Interviewer: The target is a Sel1 repeat family protein from Halomonas: MHLFNKNLNAIILTALVAVAPQASAMASEDQTRIAQDIIRTLDAYAVYKMGQYDRAFGQYLDLAEDGSVQGMLNVANMYSTGKGIEQSDGKALNWYKKAAEAGNRLAMQQVANAYRQGNGVKKDMKRAEDWERRAQAVD

The starting nanobody, numbered sequentially along its chain, is: QVQLQESGGGLVQPGGSLRLSCAASGSTPSRYSMGWYRQPPGKQREWVATIYRSGFISYADSVKGRFAISRDNAKNTVYLQMNDLKPEDTAVYYCNARVNFEQSWGQGTQVTVSS

Here is the predicted structure of the unmutated complex.
Amino acid sequence: MHLFNKNLNAIILTALVAVAPQASAMASEDQTRIAQDIIRTLDAYAVYKMGQYDRAFGQYLDLAEDGSVQGMLNVANMYSTGKGIEQSDGKALNWYKKAAEAGNRLAMQQVANAYRQGNGVKKDMKRAEDWERRAQAVD
Amino acid sequence: QVQLQESGGGLVQPGGSLRLSCAASGSTPSRYSMGWYRQPPGKQREWVATIYRSGFISYADSVKGRFAISRDNAKNTVYLQMNDLKPEDTAVYYCNARVNFEQSWGQGTQVTVSS
């Protein structure tokens, strides 16, 4: 697996860039919730950067259970790396699948990788290819 | 809005134990991530422990193995059991409840560990 050594940082930072210029122009309840989820993600990332990994994991888990796709990705990555929680490819895959079902391309690629490598699931190249095609179809 | 009231602080010798309580009113603690923070004399407030809405629990490294956070939803109360207390645990202890970006704080309870 081309490791998520730096992927947690990249995943978190990507969400930050997408939202900041639009928050003040929008008054809708959905845009307010999106902005709040980004700020909660920033808080959890700050905790992660302080080395308080189990604390950051708990914050991301609350986000993920609230439906945040970014939270789901962060929880999956922390299970995959064993940061803040006992390492588990199976639990990482479960969370990547939830994010993939929400339409997230990166998550679909992670699910494909899991089937290709046999990480947390029996190796299955046909399913890996199917998931990779789904990821490419998202655009 | 949730309102929080801490109790259980006091003076204790090193190696002793205390149990702090945080009574919640206006809502149930299970709707919140509940935590304990402390402010040592002359220092900034620092995080101690959290019990998340999921039931996941985390502790600051300095208290792991000595402190235990728990939640009793029937009593609307969060506890901090503090064992093997050390002089560096001397602080005002605050209860915190968080959901999204809304936070509530208690008034604090003094814990003094001195021989």

Designer: All structures and outcomes here are computed, not measured by experiment.

Interviewer: Is the binder swap Tyr59Asn tolerated without loss of affinity?

Designer: Yes, predicted affinity is about unchanged. Either residue at this CDR2 position only grazes target Asp54, so the side chain probably contributes little. The starting design stays.

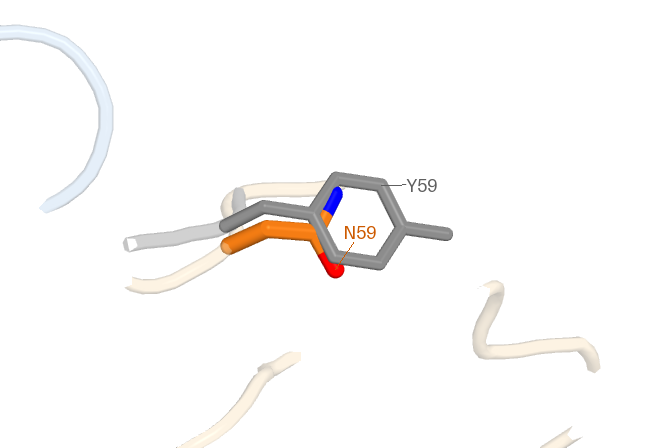
Tyr59Asn, with the old side chain gray and the new one orange; target residues, blue in close-ups, are too distant to appear here. Dashes in these pictures mark polar contacts in a single prediction; the text counts only contacts that most of the models share.

Interviewer: In which direction does Ser58Ala shift affinity?

Designer: Upward, in the prediction. Both versions of this CDR2 residue rest against target Asp54 and Arg55. Serine's hydroxyl makes no hydrogen bond to the target, so removing it may spare the cost of burying a polar group. Ala58 carries forward.

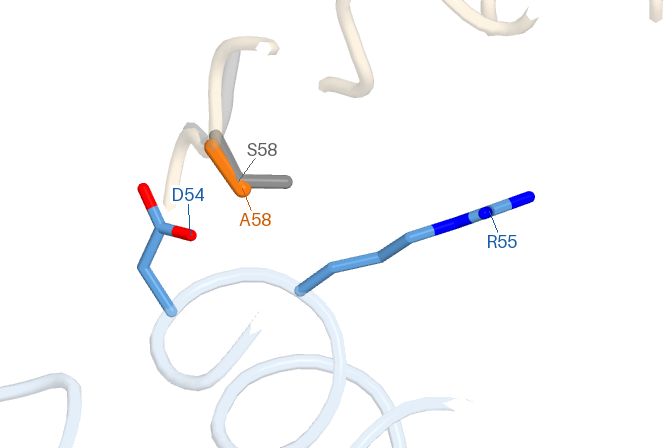
Ser58Ala beside target Asp54 and Arg55.

Interviewer: Good or bad for binding: Phe56Trp?

Designer: Neither, as modelled. In CDR2, Phe56 lies against target Asp54, Phe57, Gly58 and Ile85. Tryptophan keeps the last three contacts and hydrogen-bonds to the Asp54 backbone, apparently an even exchange. Phe56 stays.

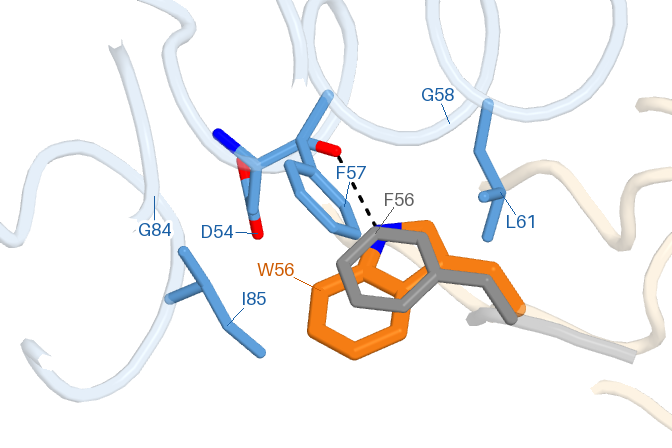
Phe56Trp with target Asp54, Phe57, Gly58 and Ile85.

Interviewer: Imagine the best design so far with only Phe101Ile changed. How would its affinity compare?

Designer: It is predicted to be higher. Both side chains at this CDR3 position contact Gln36 and Ile39 on a target helix, where compact, branched isoleucine may fit more comfortably. Binder Asn100 also moves its hydrogen bond from target Arg40 to Gln36, so a loop adjustment could contribute. Ile101 is kept.

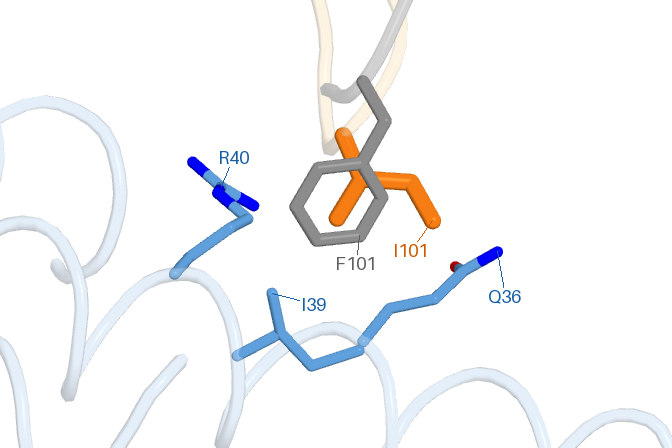
Phe101Ile near target Gln36, Ile39 and Arg40.

Interviewer: What does Ser33Lys do to binding?

Designer: It severely impairs predicted binding. In the best design so far, this CDR1 serine only brushes target Asp62. Lysine skims target Gln59 and Asp62 without forming a salt bridge. Those light contacts don't explain so large a loss, though a long, charged side chain may be hard to accommodate. Ser33 stays.

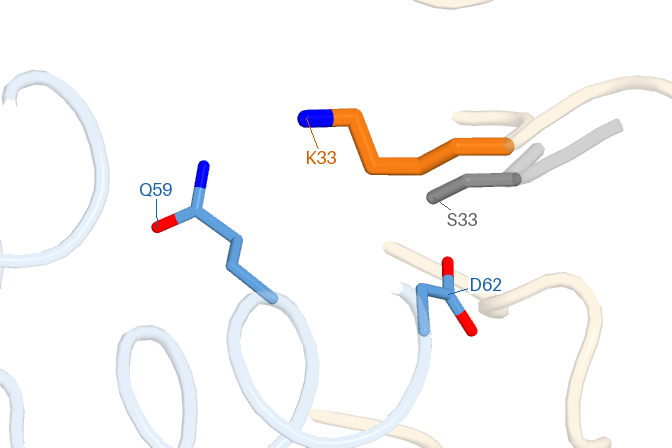
Ser33Lys with target Gln59 and Asp62.

Interviewer: Do Phe56Ile and Asn100Gly together improve binding, or are they a liability?

Designer: They are a predicted liability. Of the ring's partners, Ile56 retains only target Phe57. Gly100 gives up the hydrogen bond and packing with target Gln36, and binder Tyr52 loses its packing against target Asp62. Both swaps thin the interface, so either could be responsible, and neither is kept.

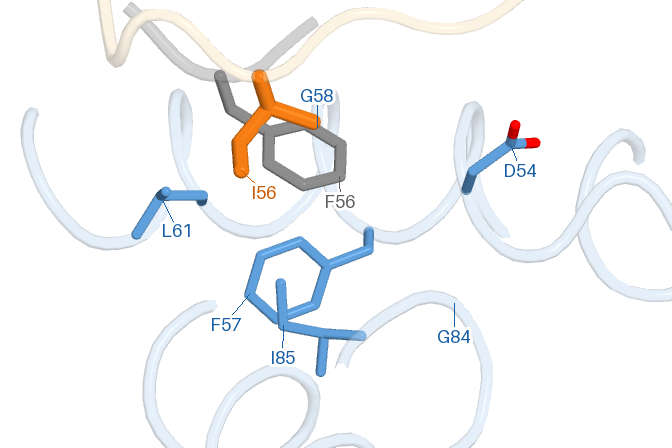
Phe56Ile with target Asp54, Phe57, Gly58 and Ile85.

Interviewer: Are Ser33Asn and Tyr52Phe tolerated together?

Designer: Yes, and computed affinity even improves. Asn33 hydrogen-bonds to target Asp62, its amide reaching farther than serine's hydroxyl. In CDR2, Phe52 still covers target Gly58 and Gln59, but loses tyrosine's hydrogen bond to the target's Arg55 backbone. Neither it nor binder Arg53 now packs against target Asp62, while binder Tyr59 gains a backbone hydrogen bond to target Asp54. The credit can't be divided, and both swaps carry forward.

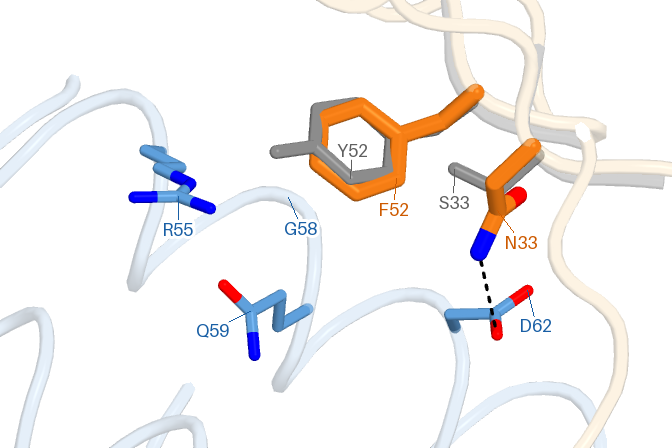
Tyr52Phe and Ser33Asn with target Arg55, Gly58, Gln59 and Asp62.

Interviewer: Which way does affinity move with Phe52Ile plus Ile101Phe?

Designer: Sharply downward, by prediction. Ile52 contacts target Leu61 and Asp62 instead of Gly58 and Gln59. Ile101 lies against target Gln36, Ile39 and Arg40, whereas Phe101 keeps only Gln36. Binder Phe56 and Tyr59 also lose their hold on target Asp54. Both patches appear to suffer, and the pair is dropped.

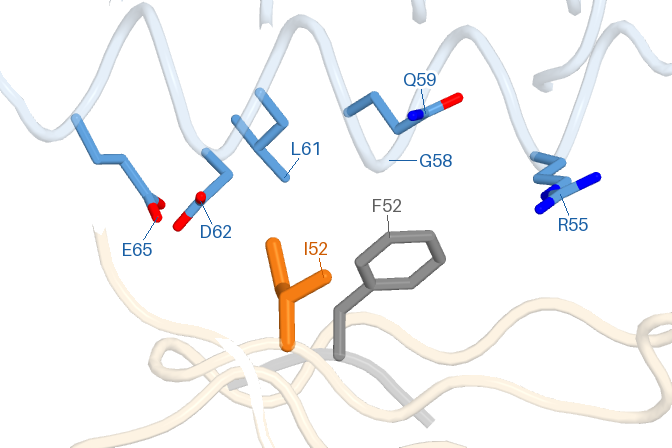
Phe52Ile with target Gly58, Gln59, Leu61 and Asp62.

Interviewer: Is Phe52Trp good or bad for binding?

Designer: Neither, according to the prediction. Tryptophan keeps target Gly58 and Gln59, adds Arg55 and Asp62, and hydrogen-bonds to the Gly58 backbone. Losses elsewhere may offset that: binder Ala58 comes off target Arg55, and binder Tyr59 loses its bond to target Asp54. Phe52 stays.

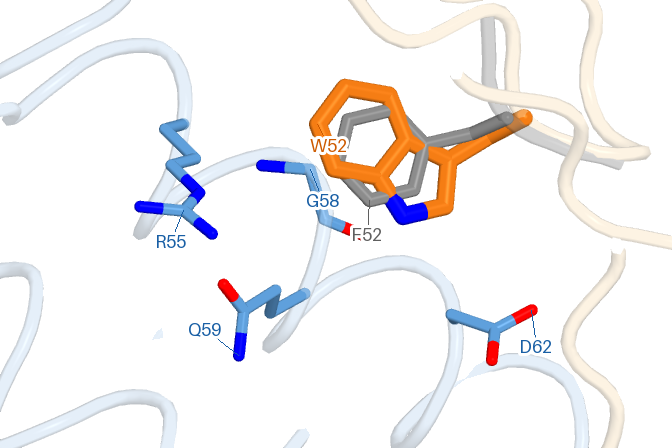
Phe52Trp beside target Arg55, Gly58, Gln59 and Asp62.

Interviewer: Suppose only Ile101Val distinguishes a variant from the best design so far. How does it compare?

Designer: Its expected affinity is comparable. Valine is one carbon smaller but still meets target Gln36, Ile39 and Arg40, suggesting that a small branched side chain suffices. Ile101 remains.

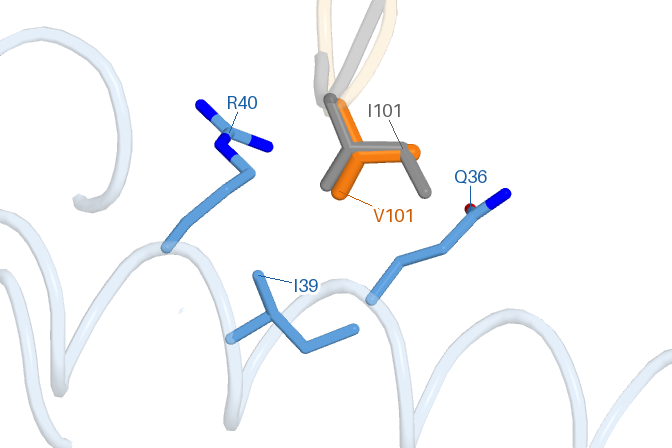
Ile101Val with target Gln36, Ile39 and Arg40.

Interviewer: Explain what Asn100Asp does to binding.

Designer: It leaves modelled binding about the same. Asparagine's hydrogen bond and packing with target Gln36 give way to a salt bridge with target Arg40. One polar interaction seems to substitute for the other, and Asn100 stays.

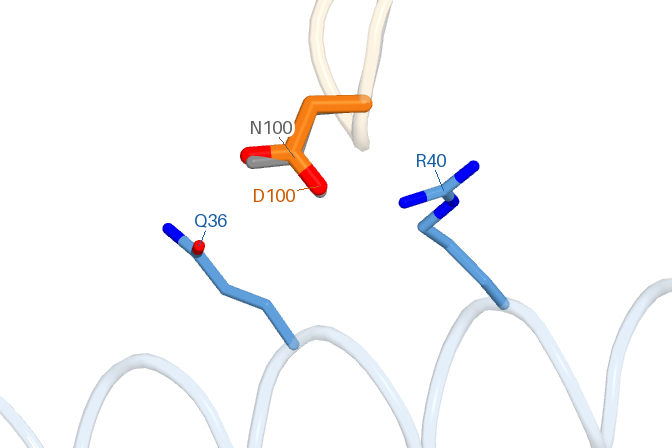
Asn100Asp with target Gln36 and Arg40.

Interviewer: Is Phe52Met an improvement or a liability?

Designer: A liability for predicted binding. Methionine touches target Gly58 and Asp62 but gives up Gln59. Binder Phe56 also loses target Ile85, and binder Tyr59 its bond to target Asp54. Glycine leaves a flat patch on a helix, which a rigid ring probably covers better than a flexible chain. Phe52 is retained.

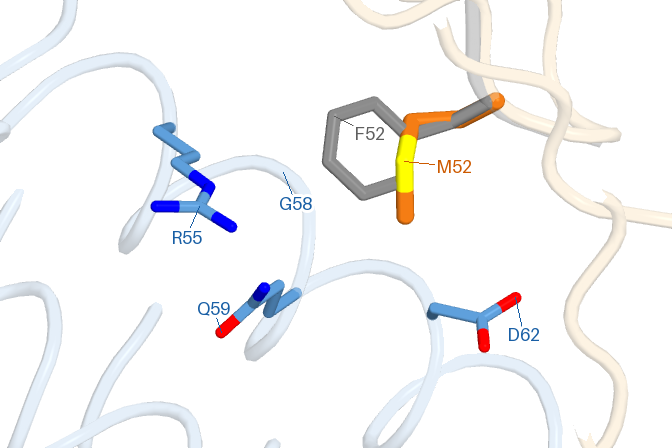
Phe52Met near target Gly58, Gln59 and Asp62.

Interviewer: Can the binder take Ala58His without losing affinity?

Designer: No, predicted affinity falls steeply. The variant can't be placed reliably on the target, so its contacts are unknown. Alanine sits against target Asp54 and Arg55, and there may simply be no room for a ring. Ala58 stays.

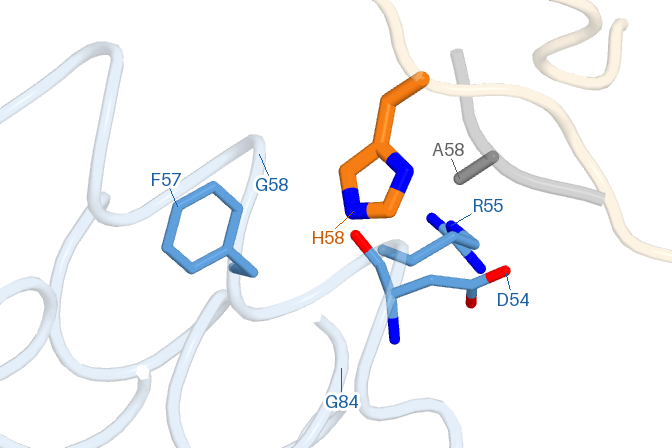
Ala58His with target Asp54, Arg55, Phe57 and Gly58.

Interviewer: In which direction do Phe52Leu and Phe56Tyr together shift affinity?

Designer: Downward, as computed. Leu52 keeps target Gly58 but not Gln59. Tyr56 hydrogen-bonds to the target's Asp54 backbone and trades target Ile85 for Leu61. Binder Ala58 loses target Arg55, and binder Tyr59 its bond to target Asp54. Losing the ring at 52 is a plausible cause, but this round doesn't isolate it. Neither swap is kept.

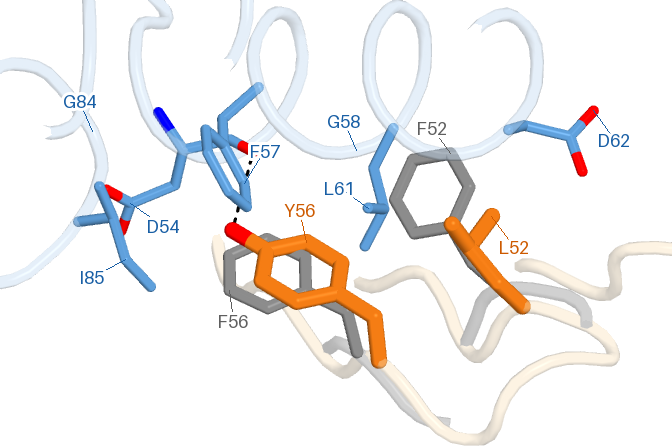
Phe56Tyr and Phe52Leu with target Asp54, Phe57, Gly58, Leu61 and Ile85.

Interviewer: Good or bad: Phe52Ala with Ile101Thr?

Designer: Very bad for predicted binding, and no dependable bound arrangement emerges. Presumably alanine leaves target Gly58 and Gln59 uncovered, while threonine brings a hydroxyl toward the target's nonpolar Ile39. Their separate effects are unknown, and both are discarded.

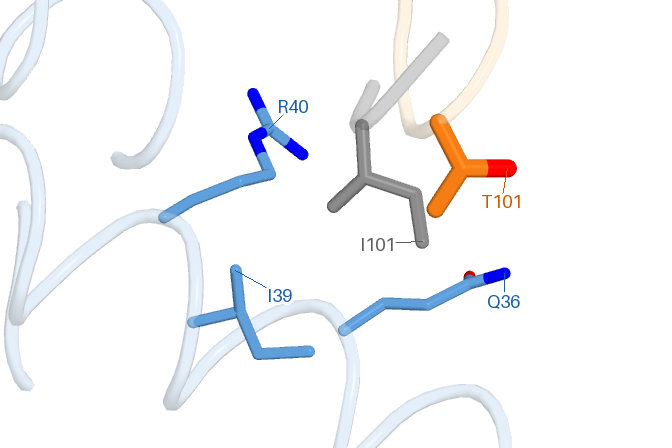
Ile101Thr, laid onto the earlier design's pose, with target Gln36, Ile39 and Arg40.

Interviewer: Imagine the best design so far with Phe52Leu and Arg98Thr. How would affinity compare?

Designer: It is predicted to be far lower, and the binder's placement is uncertain. The swaps remove the ring over target Gly58 and Gln59, and the CDR3 arginine that forms a salt bridge with target Asp43. The earlier round containing Leu52 loses less, hinting that the bridge matters, though neither round isolates a swap. Phe52 and Arg98 stay.

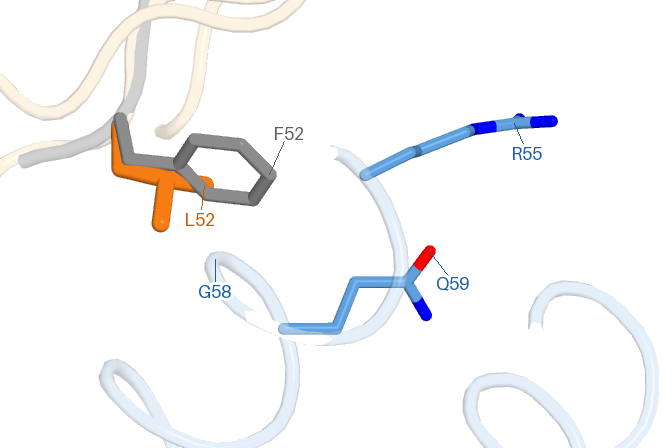
Phe52Leu, laid onto the earlier design's pose, with target Arg55, Gly58 and Gln59.

Interviewer: Which design is best overall?

Designer: The one carrying Ser33Asn, Tyr52Phe, Ser58Ala and Phe101Ile. It is predicted to bind far better than the start, with a confidently modelled interface: QVQLQESGGGLVQPGGSLRLSCAASGSTPSRYNMGWYRQPPGKQREWVATIFRSGFIAYADSVKGRFAISRDNAKNTVYLQMNDLKPEDTAVYYCNARVNIEQSWGQGTQVTVSS

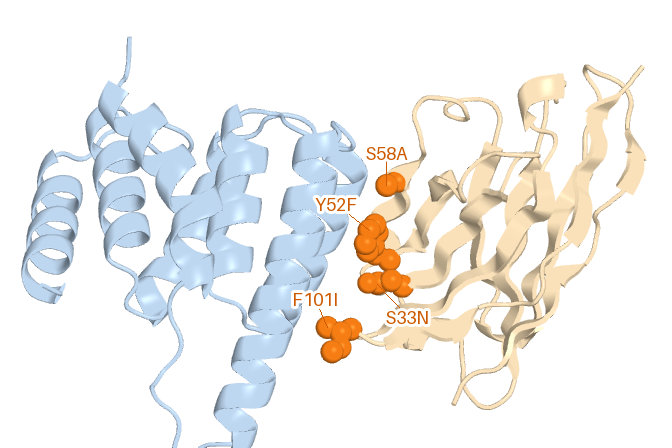
The final complex, with the target pale blue, the binder pale orange and the side chains that differ from the start as orange spheres.

Interviewer: What does this target want from a binder?

Designer: The predictions favor aromatic rings at binder positions 52 and 56, over the helical surface around target Gly58. Phenylalanine serves at both, and tryptophan at either is comparable. They favor a small alanine at binder 58, against target Asp54 and Arg55, and isoleucine or valine at binder 101, against target Ile39.

Polar contacts surround that packing. Binder Asn33, favored alongside Phe52, bonds to target Asp62, and binder position 100 accepts asparagine or aspartate. The model also pairs binder Arg53 with target Asp62 and Asp66, binder Lys64 with target Asp54, and binder Arg98 with target Asp43, while framework Tyr37 and Trp47 engage target Arg55. No round isolates those five binder residues.

The predictions argue against lysine at binder 33, histidine at 58 and nonaromatic residues at 52. Less certainly, because the evidence comes from paired swaps, they discourage removing the ring at 56, the side chain at 100 or the charge at 98.